Scientist: What surface of the target does this binder cover?

Colleague: A patch of helices and an adjoining loop on a DinB-like domain-containing protein from Chloroflexota. It includes a tryptophan, several basic side chains and a group of glutamates. Every structure and binding outcome here comes from computation, and none from measurement.

Scientist: The target sequence is: MRLAEKKGRVLMTTDVNIDNLIAEVEEVVAKGIAYVQDNAESEVKIDIWTPREVLCHWIYWHAATAEGMETAASGEGPHRIYADTDEMNARSVGRKSGVSVAWLVEEMEELQERLASAARAMPDINAVVVVRGDGSEATGAQRLETIVQHWNEHLGEMAEAAAQA

The starting minibinder, 63 residues long, is: MVRIPKEPFFNFYLWVKAQNEKDGSVAKAHVERFASLLENSGDTVEIELSKEELKAFRRWSLE

Here is the predicted structure of the unmutated complex.
């Protein structure tokens, strides 16, 4: 057995198939929901957002990702965001002003089911599903990986901010 | 039953009214119900959203 095949096997074991990616997203979503539920009334911010507002931000990107997966799978192409990312993030938080964490959790749970279903239905998870206002693109696989990374980053930031409060 | 601050709810109402005027995609009865709630509410709107109304609210909030 040549070393190159062994390196290929190691690379294959580090490649996450779609079911593994979805499971990673499900795990981080469960962690994030639990944290925000436990901190539903917190006014402690990471940069500009309370835990409730972080959940609003997460909801937006889950919805955009699921929609892009659905339209890519149907042949309609990716979901396109024309506004600046900072503007869309602020809008997603502002329009949910005063909405309870319980209501947001229900919405996120439905979106996670929609996202998982949409990801499994894609003929090619590497198709582009989101195009941002600056023209940057993300594939279905890239969106799933980014969700896991960014949710974990925000969870760490919220825990640190709470400890310093 | 939910409690939504009057300002976000008013903006949602305007969007619903625009959808009805554009193509009737949100029925006039919902527009009229929201208008009445706004007229009779203080700083917050207390409302039990129907399934159809909740879908519209979530759609508006994500646009």
């Amino acid at each position: 057995m040549r070393l190159a095949e062994k390196k290929g096997r190691v690379l294959m074991t580090t490649d996450v198939n779609i079911d593994n990616l979805i499971a990673e997203v499900e795990e981080v979503v469960a962690k994030g929901i639990a944290y925000v539920q436990d901190n539903a009334e917190s006014e402690v911010k990471i940069d500009i957002w309370t835990p409730r507002e972080v959940l609003c931000h997460w909801i937006y990107w889950h919805a955009a990702t699921a929609e892009g997966m659905e339209t890519a799978a149907s042949g309609e192409g990716p979901h396109r965001i024309y506004a600046d990312t900072d503007e869309m993030n602020a809008r997603s938080v502002g329009r949910k002003s005063g909405v309870s964490v319980a209501w947001l959790v229900e919405e996120m749970e439905e979106l996670q089911e929609r996202l998982a279903s949409a990801a499994r239905a894609m003929p090619d998870i590497n198709a582009v599903v989101v195009v941002r206002g600056d023209g940057s693109e993300a594939t279905g696989a890239q969106r799933l990986e980014t969700i896991v990374q960014h949710w974990n980053e925000h969870l760490g930031e919220m825990a640190e901010a709470a400890a310093q409060a | 039953m939910v409690r939504i601050p009057k300002e976000p709810f008013f903006n949602f109402y305007l969007w619903v009214k625009a959808q009805n005027e554009k193509d009737g995609s949100v029925a006039k009865a919902h527009v009229e119900r929201f208008a009445s709630l706004l007229e009779n509410s203080g700083d917050t709107v207390e409302i039990e959203l129907s399934k159809e109304e909740l879908k519209a609210f979530r759609r508006w909030s994500l646009e």

How do they fit together?

Colleague: The binder's third helix lies across the patch, helped by its first strand and a loop. Binder residues V2, L49, L54 and F57 gather around target W103, while binder W60 and S61 meet target R95 and K96. This is our initial working design, the one a candidate must beat.

Scientist: Does W60E make a stronger binder or a weaker one?

Colleague: A far weaker one, by prediction. In the third helix, W60 rests against target R95 and shares a backbone hydrogen bond with it. With glutamate, no reliable bound arrangement emerges. An opposite charge apparently cannot replace a broad ring lying against the arginine.

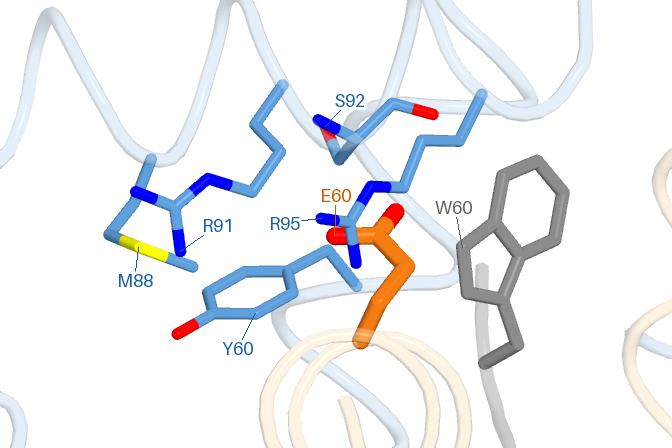
W60E is overlaid on the working design's pose, with the old side chain gray, the new one orange and target residues, including R91 and R95, blue. These views use one predicted model apiece and draw its polar contacts as dashes; the description keeps to bonds found in a majority of the models.

Scientist: Is binding enhanced by R3H together with W60Y?

Colleague: No, predicted binding is greatly diminished. R3, on the first strand, only grazes target G98, so I suspect the smaller ring at position 60 covers target R95 poorly. But the candidate cannot be placed with confidence, and neither swap is tested alone.

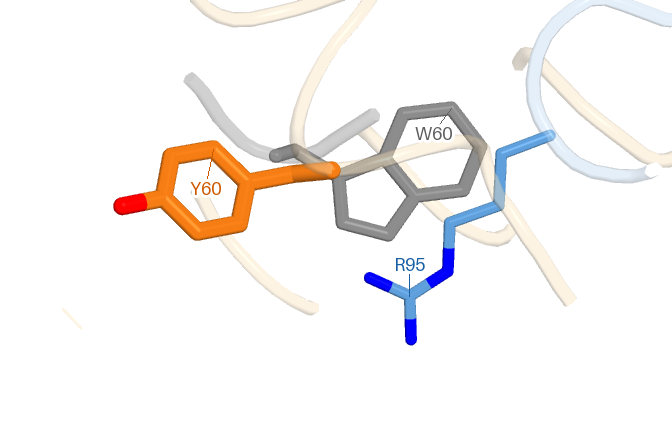
W60Y is overlaid on the working design's pose beside target R95.

Scientist: What is the net effect of L49F?

Colleague: A net loss in modelled binding. The loop residue L49 sits against target W103, and with phenylalanine the binder's placement becomes uncertain. The larger ring may be hard to accommodate among its present neighbors.

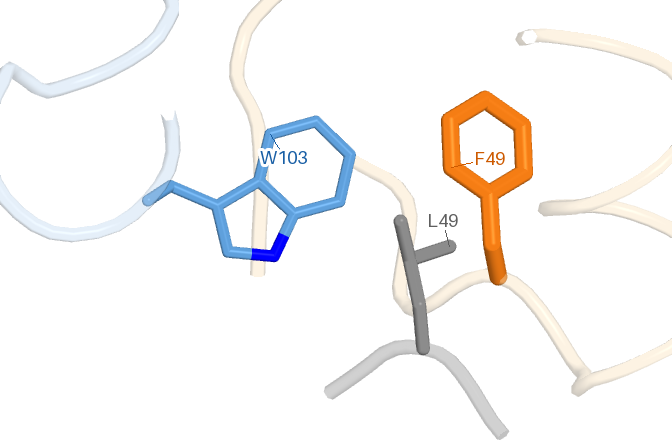
L49F is shown beside target W103.

Scientist: How would you rate L62N?

Colleague: Beneficial, the predictions say. Near the end of the third helix, leucine lies against target I59, Y60 and A63. Asparagine keeps only the A63 contact but hydrogen bonds to target K96 and E107. Its amide can both accept and donate, which plausibly suits a spot between opposite charges. Binder S61 also gains contact with target R95, while binder E63 loses a backbone hydrogen bond to target R91. L62N enters the working design.

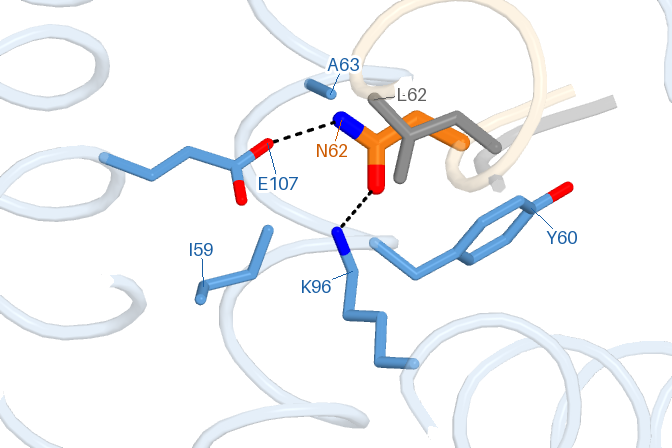
L62N is shown with target I59, Y60, A63, K96 and E107.

Scientist: What would you expect N62T to do to binding?

Colleague: I would expect it to weaken binding. Threonine still hydrogen bonds to target K96 and E107, but leans on I59 instead of A63, and binder R58 loses its salt bridge to target E107. The shorter, branched side chain may reach the same partners with poorer geometry.

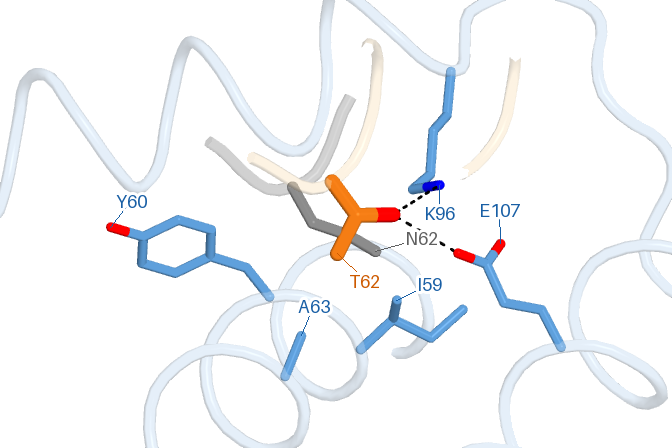
N62T is shown with target I59, A63, K96 and E107.

Scientist: Is a candidate with S61T and N62H stronger or weaker?

Colleague: Much weaker, as computed. S61 touches target R95 and K96 and hydrogen bonds to the latter, while N62 links K96 and E107. Both swaps add bulk, and no convincing complex results. Crowding of this polar network is plausible, though either swap could be responsible.

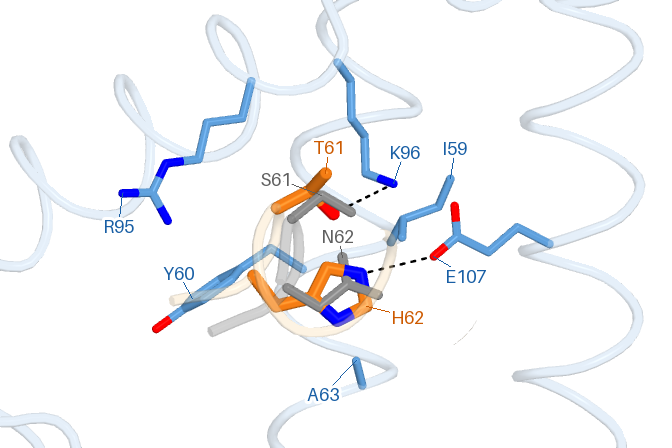
S61T and N62H are shown with target A63, R95, K96 and E107.

Scientist: Does S61N alone enhance binding?

Colleague: No, it is predicted to diminish it sharply. Asparagine can hydrogen bond too, yet the binder no longer has a dependable placement. Serine's small size probably matters as much as its polarity so close to target R95 and K96.

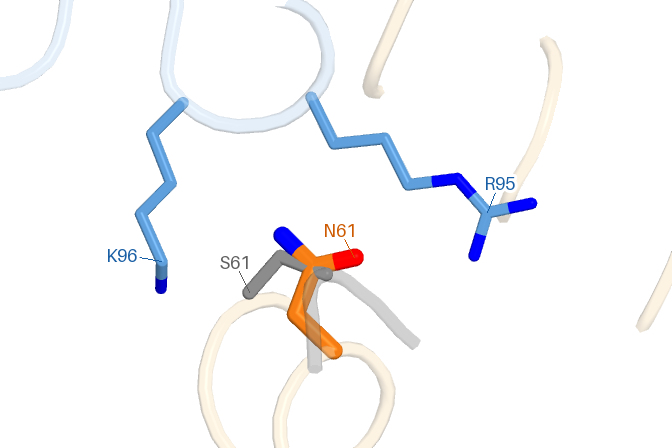
S61N is overlaid on the working design's pose beside target R95 and K96.

Scientist: What is the net effect of L54V with N62R?

Colleague: A predicted net loss. In the third helix, valine keeps leucine's contact with target W103, which binder R58 now touches too. R62 reaches target I59, A63 and L111 and forms a salt bridge with E107, but it lacks the hydrogen bond to K96 and approaches the positive charge of target R114. That trade may be costly, although the two swaps are not separated.

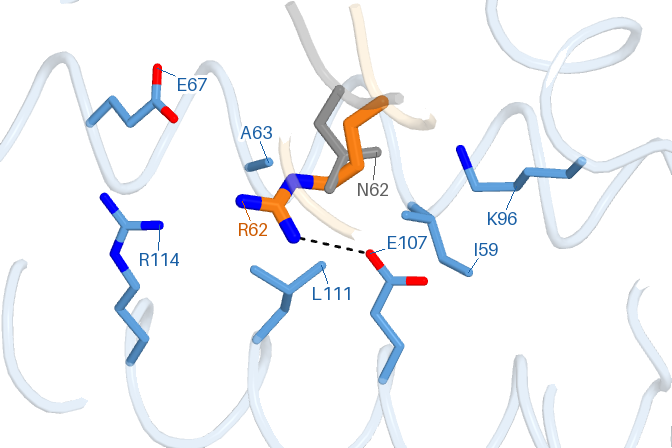
N62R is shown with target I59, A63, K96, E107, L111 and R114.

Scientist: How do you rate P5Y combined with W60Q?

Colleague: Very harmful, going by the prediction. P5, on the first strand, touches target S97, and W60 covers target R95. With both replaced, the binder has no clear position. Losing the tryptophan fits the other results at position 60, but a bulky tyrosine beside the target loop could also contribute.

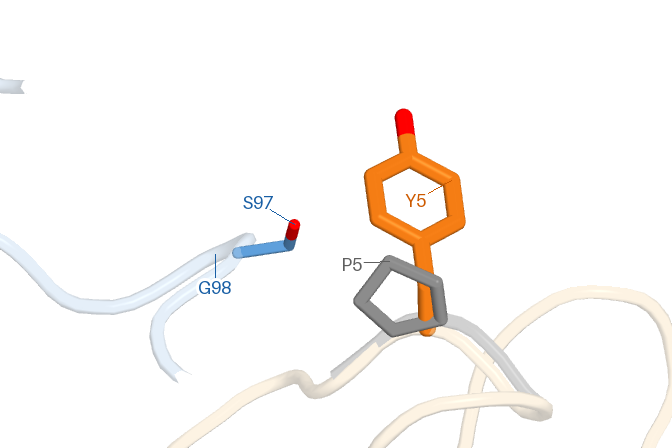
P5Y is overlaid on the working design's pose beside target S97 and G98.

Scientist: What, if anything, should N62M do?

Colleague: It is expected to weaken binding greatly, and it yields no trustworthy complex. Methionine cannot reproduce asparagine's hydrogen bonds to target K96 and E107. Leucine lacks them too and still docks, so methionine's length or flexibility may add a penalty.

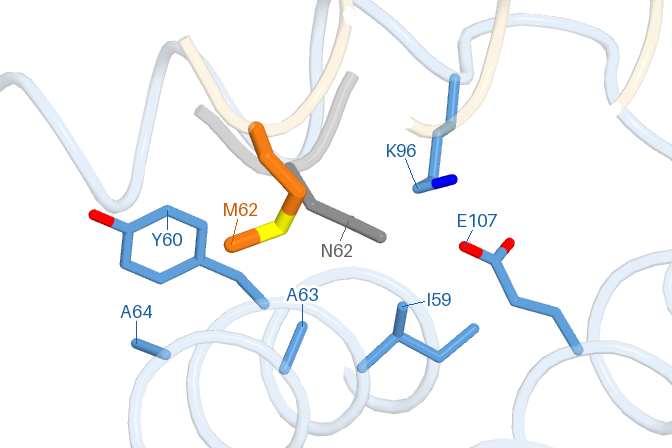
N62M is shown with target I59, Y60, A63, K96 and E107.

Scientist: Which describes V2Q better, stronger or weaker?

Colleague: Stronger, in the prediction. Valine on the first strand simply touches target W103. Glutamine preserves that contact and adds a hydrogen bond to the backbone of target S100. It seems long enough to lie along the ring while offering a polar tip to the loop. V2Q joins L62N in the working design.

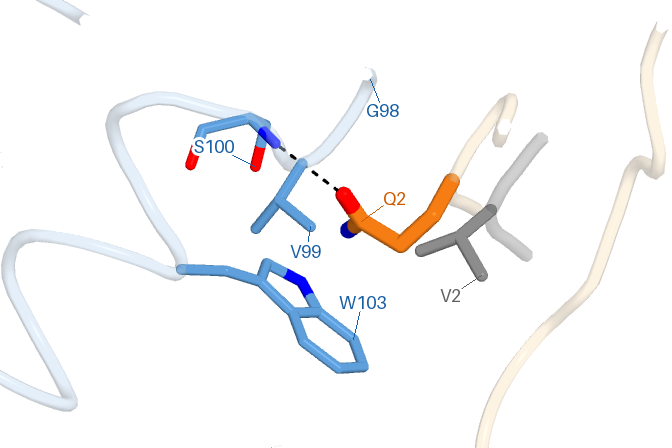
V2Q is shown with target G98, V99, S100 and W103.

Scientist: Is binding enhanced by L49F and L54V together?

Colleague: Yes, modelled binding is enhanced, and both swaps are carried forward. Both positions still contact target W103, while binder R58 loses a hydrogen bond to that residue's backbone and a salt bridge to target E107, so the contacts alone do not explain the gain. Perhaps the smaller valine makes room for the phenylalanine, which is unfavorable alone. However, positions 2 and 62 also differ from that earlier candidate, so the compensation remains an inference.

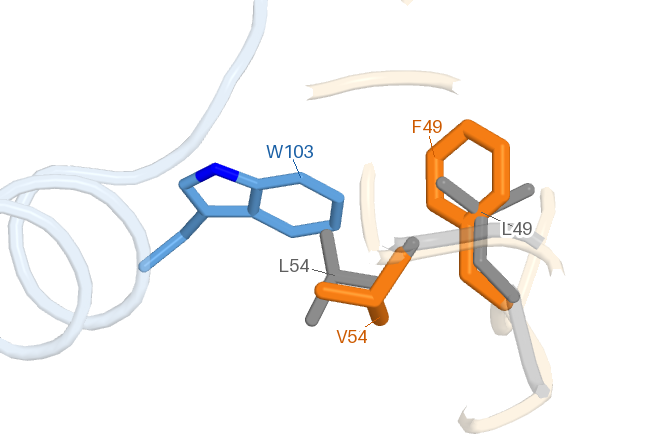
L49F and L54V are shown beside target W103.

Scientist: What is the net effect of V54K with F57Y?

Colleague: No net effect is predicted. Lysine stays against target W103 and adds a salt bridge to E106. At position 57, also in the third helix, tyrosine keeps the W103 contact, loses the one with target V99 and hydrogen bonds to the backbone of target R95. Binder Q2 and R58 gain contacts, but S61 loses its hydrogen bond to target K96. The gains and losses may cancel, and neither swap is kept.

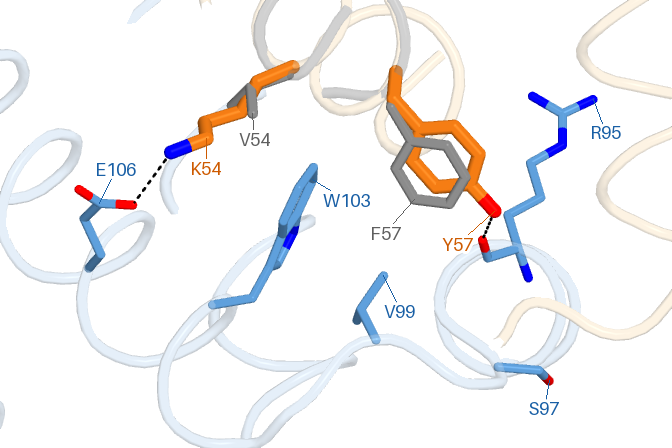
V54K and F57Y are shown with target R95, V99, W103 and E106.

Scientist: How does F57Y rate by itself?

Colleague: Neutral, as modelled. The ring contacts target V99 and W103 just as phenylalanine does, and its hydroxyl bonds to the backbone of target R95. That bond may only repay the cost of taking the hydroxyl out of water. F57 stays.

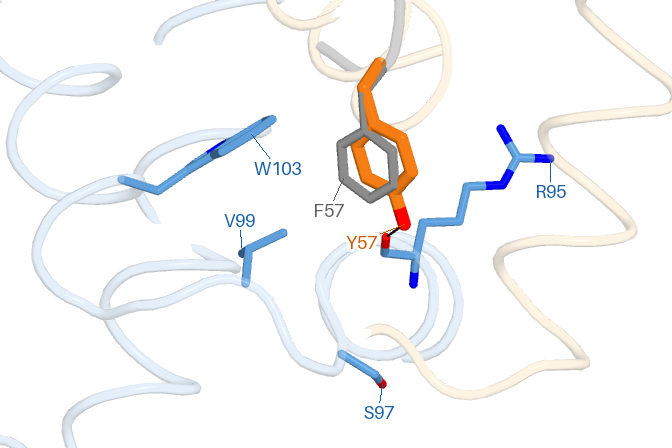
F57Y is shown with target R95, S97, V99 and W103.

Scientist: And what would you expect from V54K by itself?

Colleague: Essentially no change in predicted binding. Lysine again touches target W103 and pairs with E106. Binder Q2 gains contact with target V99, and binder R58 bonds to the W103 backbone and also pairs with E106. Losing the hydrogen bond from binder S61 to target K96 may offset all this, and exposed salt bridges often contribute little. V54 stays.

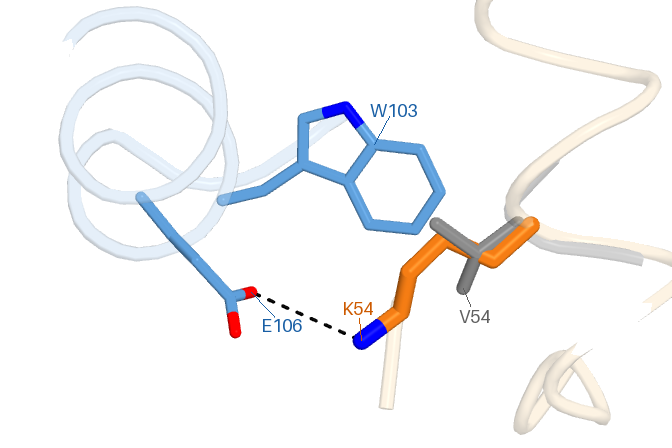
V54K is shown with target W103 and E106.

Scientist: Does R58M give a stronger binder or a weaker one?

Colleague: A weaker one, by computation. From the third helix, arginine lies against target E107 and forms a salt bridge with E110. Methionine touches W103 and E107 but has no charge to offer. Binder N62 also loses its hydrogen bond to E107, though it gains contact with target Y60, and binder E63 gains a backbone hydrogen bond to target R95. This acidic stretch appears to prefer a positive partner.

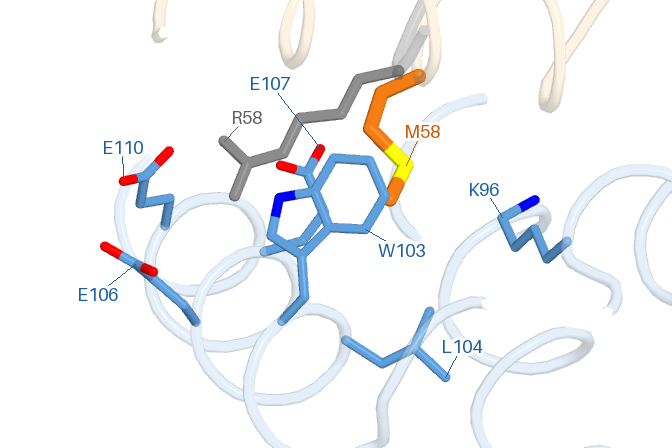
R58M is shown with target W103, E106, E107 and E110.

Scientist: Is binding enhanced by E63D?

Colleague: No, predicted binding is essentially unaltered. The binder's terminal glutamate only brushes target Y60, M88, R91 and R95. Aspartate keeps the charge and makes a backbone hydrogen bond to R95, which may count for little at a loose chain end. E63 stays.

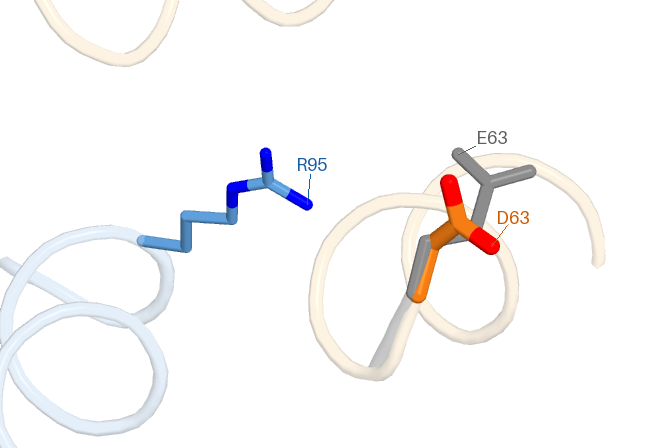
E63D is shown beside target R95.

Scientist: Which design comes out best overall?

Colleague: The one carrying V2Q, L49F, L54V and L62N. It is predicted to bind far better than the start, and its interface is modelled with confidence.

Its sequence is: MQRIPKEPFFNFYLWVKAQNEKDGSVAKAHVERFASLLENSGDTVEIEFSKEEVKAFRRWSNE

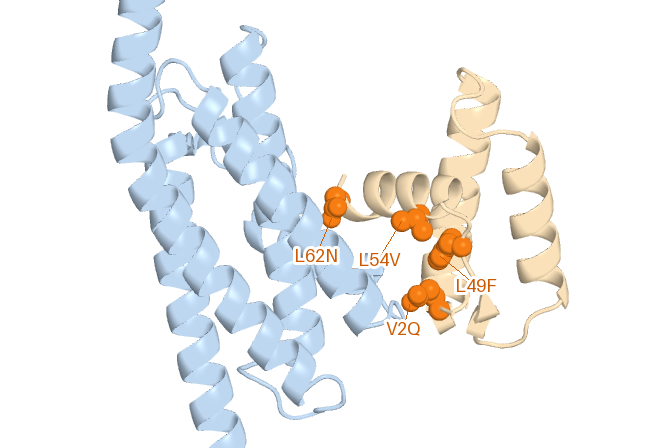
The final complex is shown with the target pale blue, the binder pale orange and the side chains that differ from the start as orange spheres.

Scientist: So what does this target want from a binder?

Colleague: The predictions favor a fitted cluster around target W103, made of binder F49, V54 and an aromatic ring at 57, plus Q2, which also hydrogen bonds to target S100. Sizes at 49 and 54 seem best chosen together. Along the third helix, they favor a positive R58 facing target E110, tryptophan at 60 against target R95, a small serine at 61 beside target K96, and asparagine at 62 bridging target K96 and E107.

They argue against replacing W60, enlarging S61, removing the charge at 58, or putting a hydrophobic side chain or threonine at 62. Lysine at 54, tyrosine at 57 and aspartate at 63 are tolerated, but their extra polar contacts bring no predicted gain.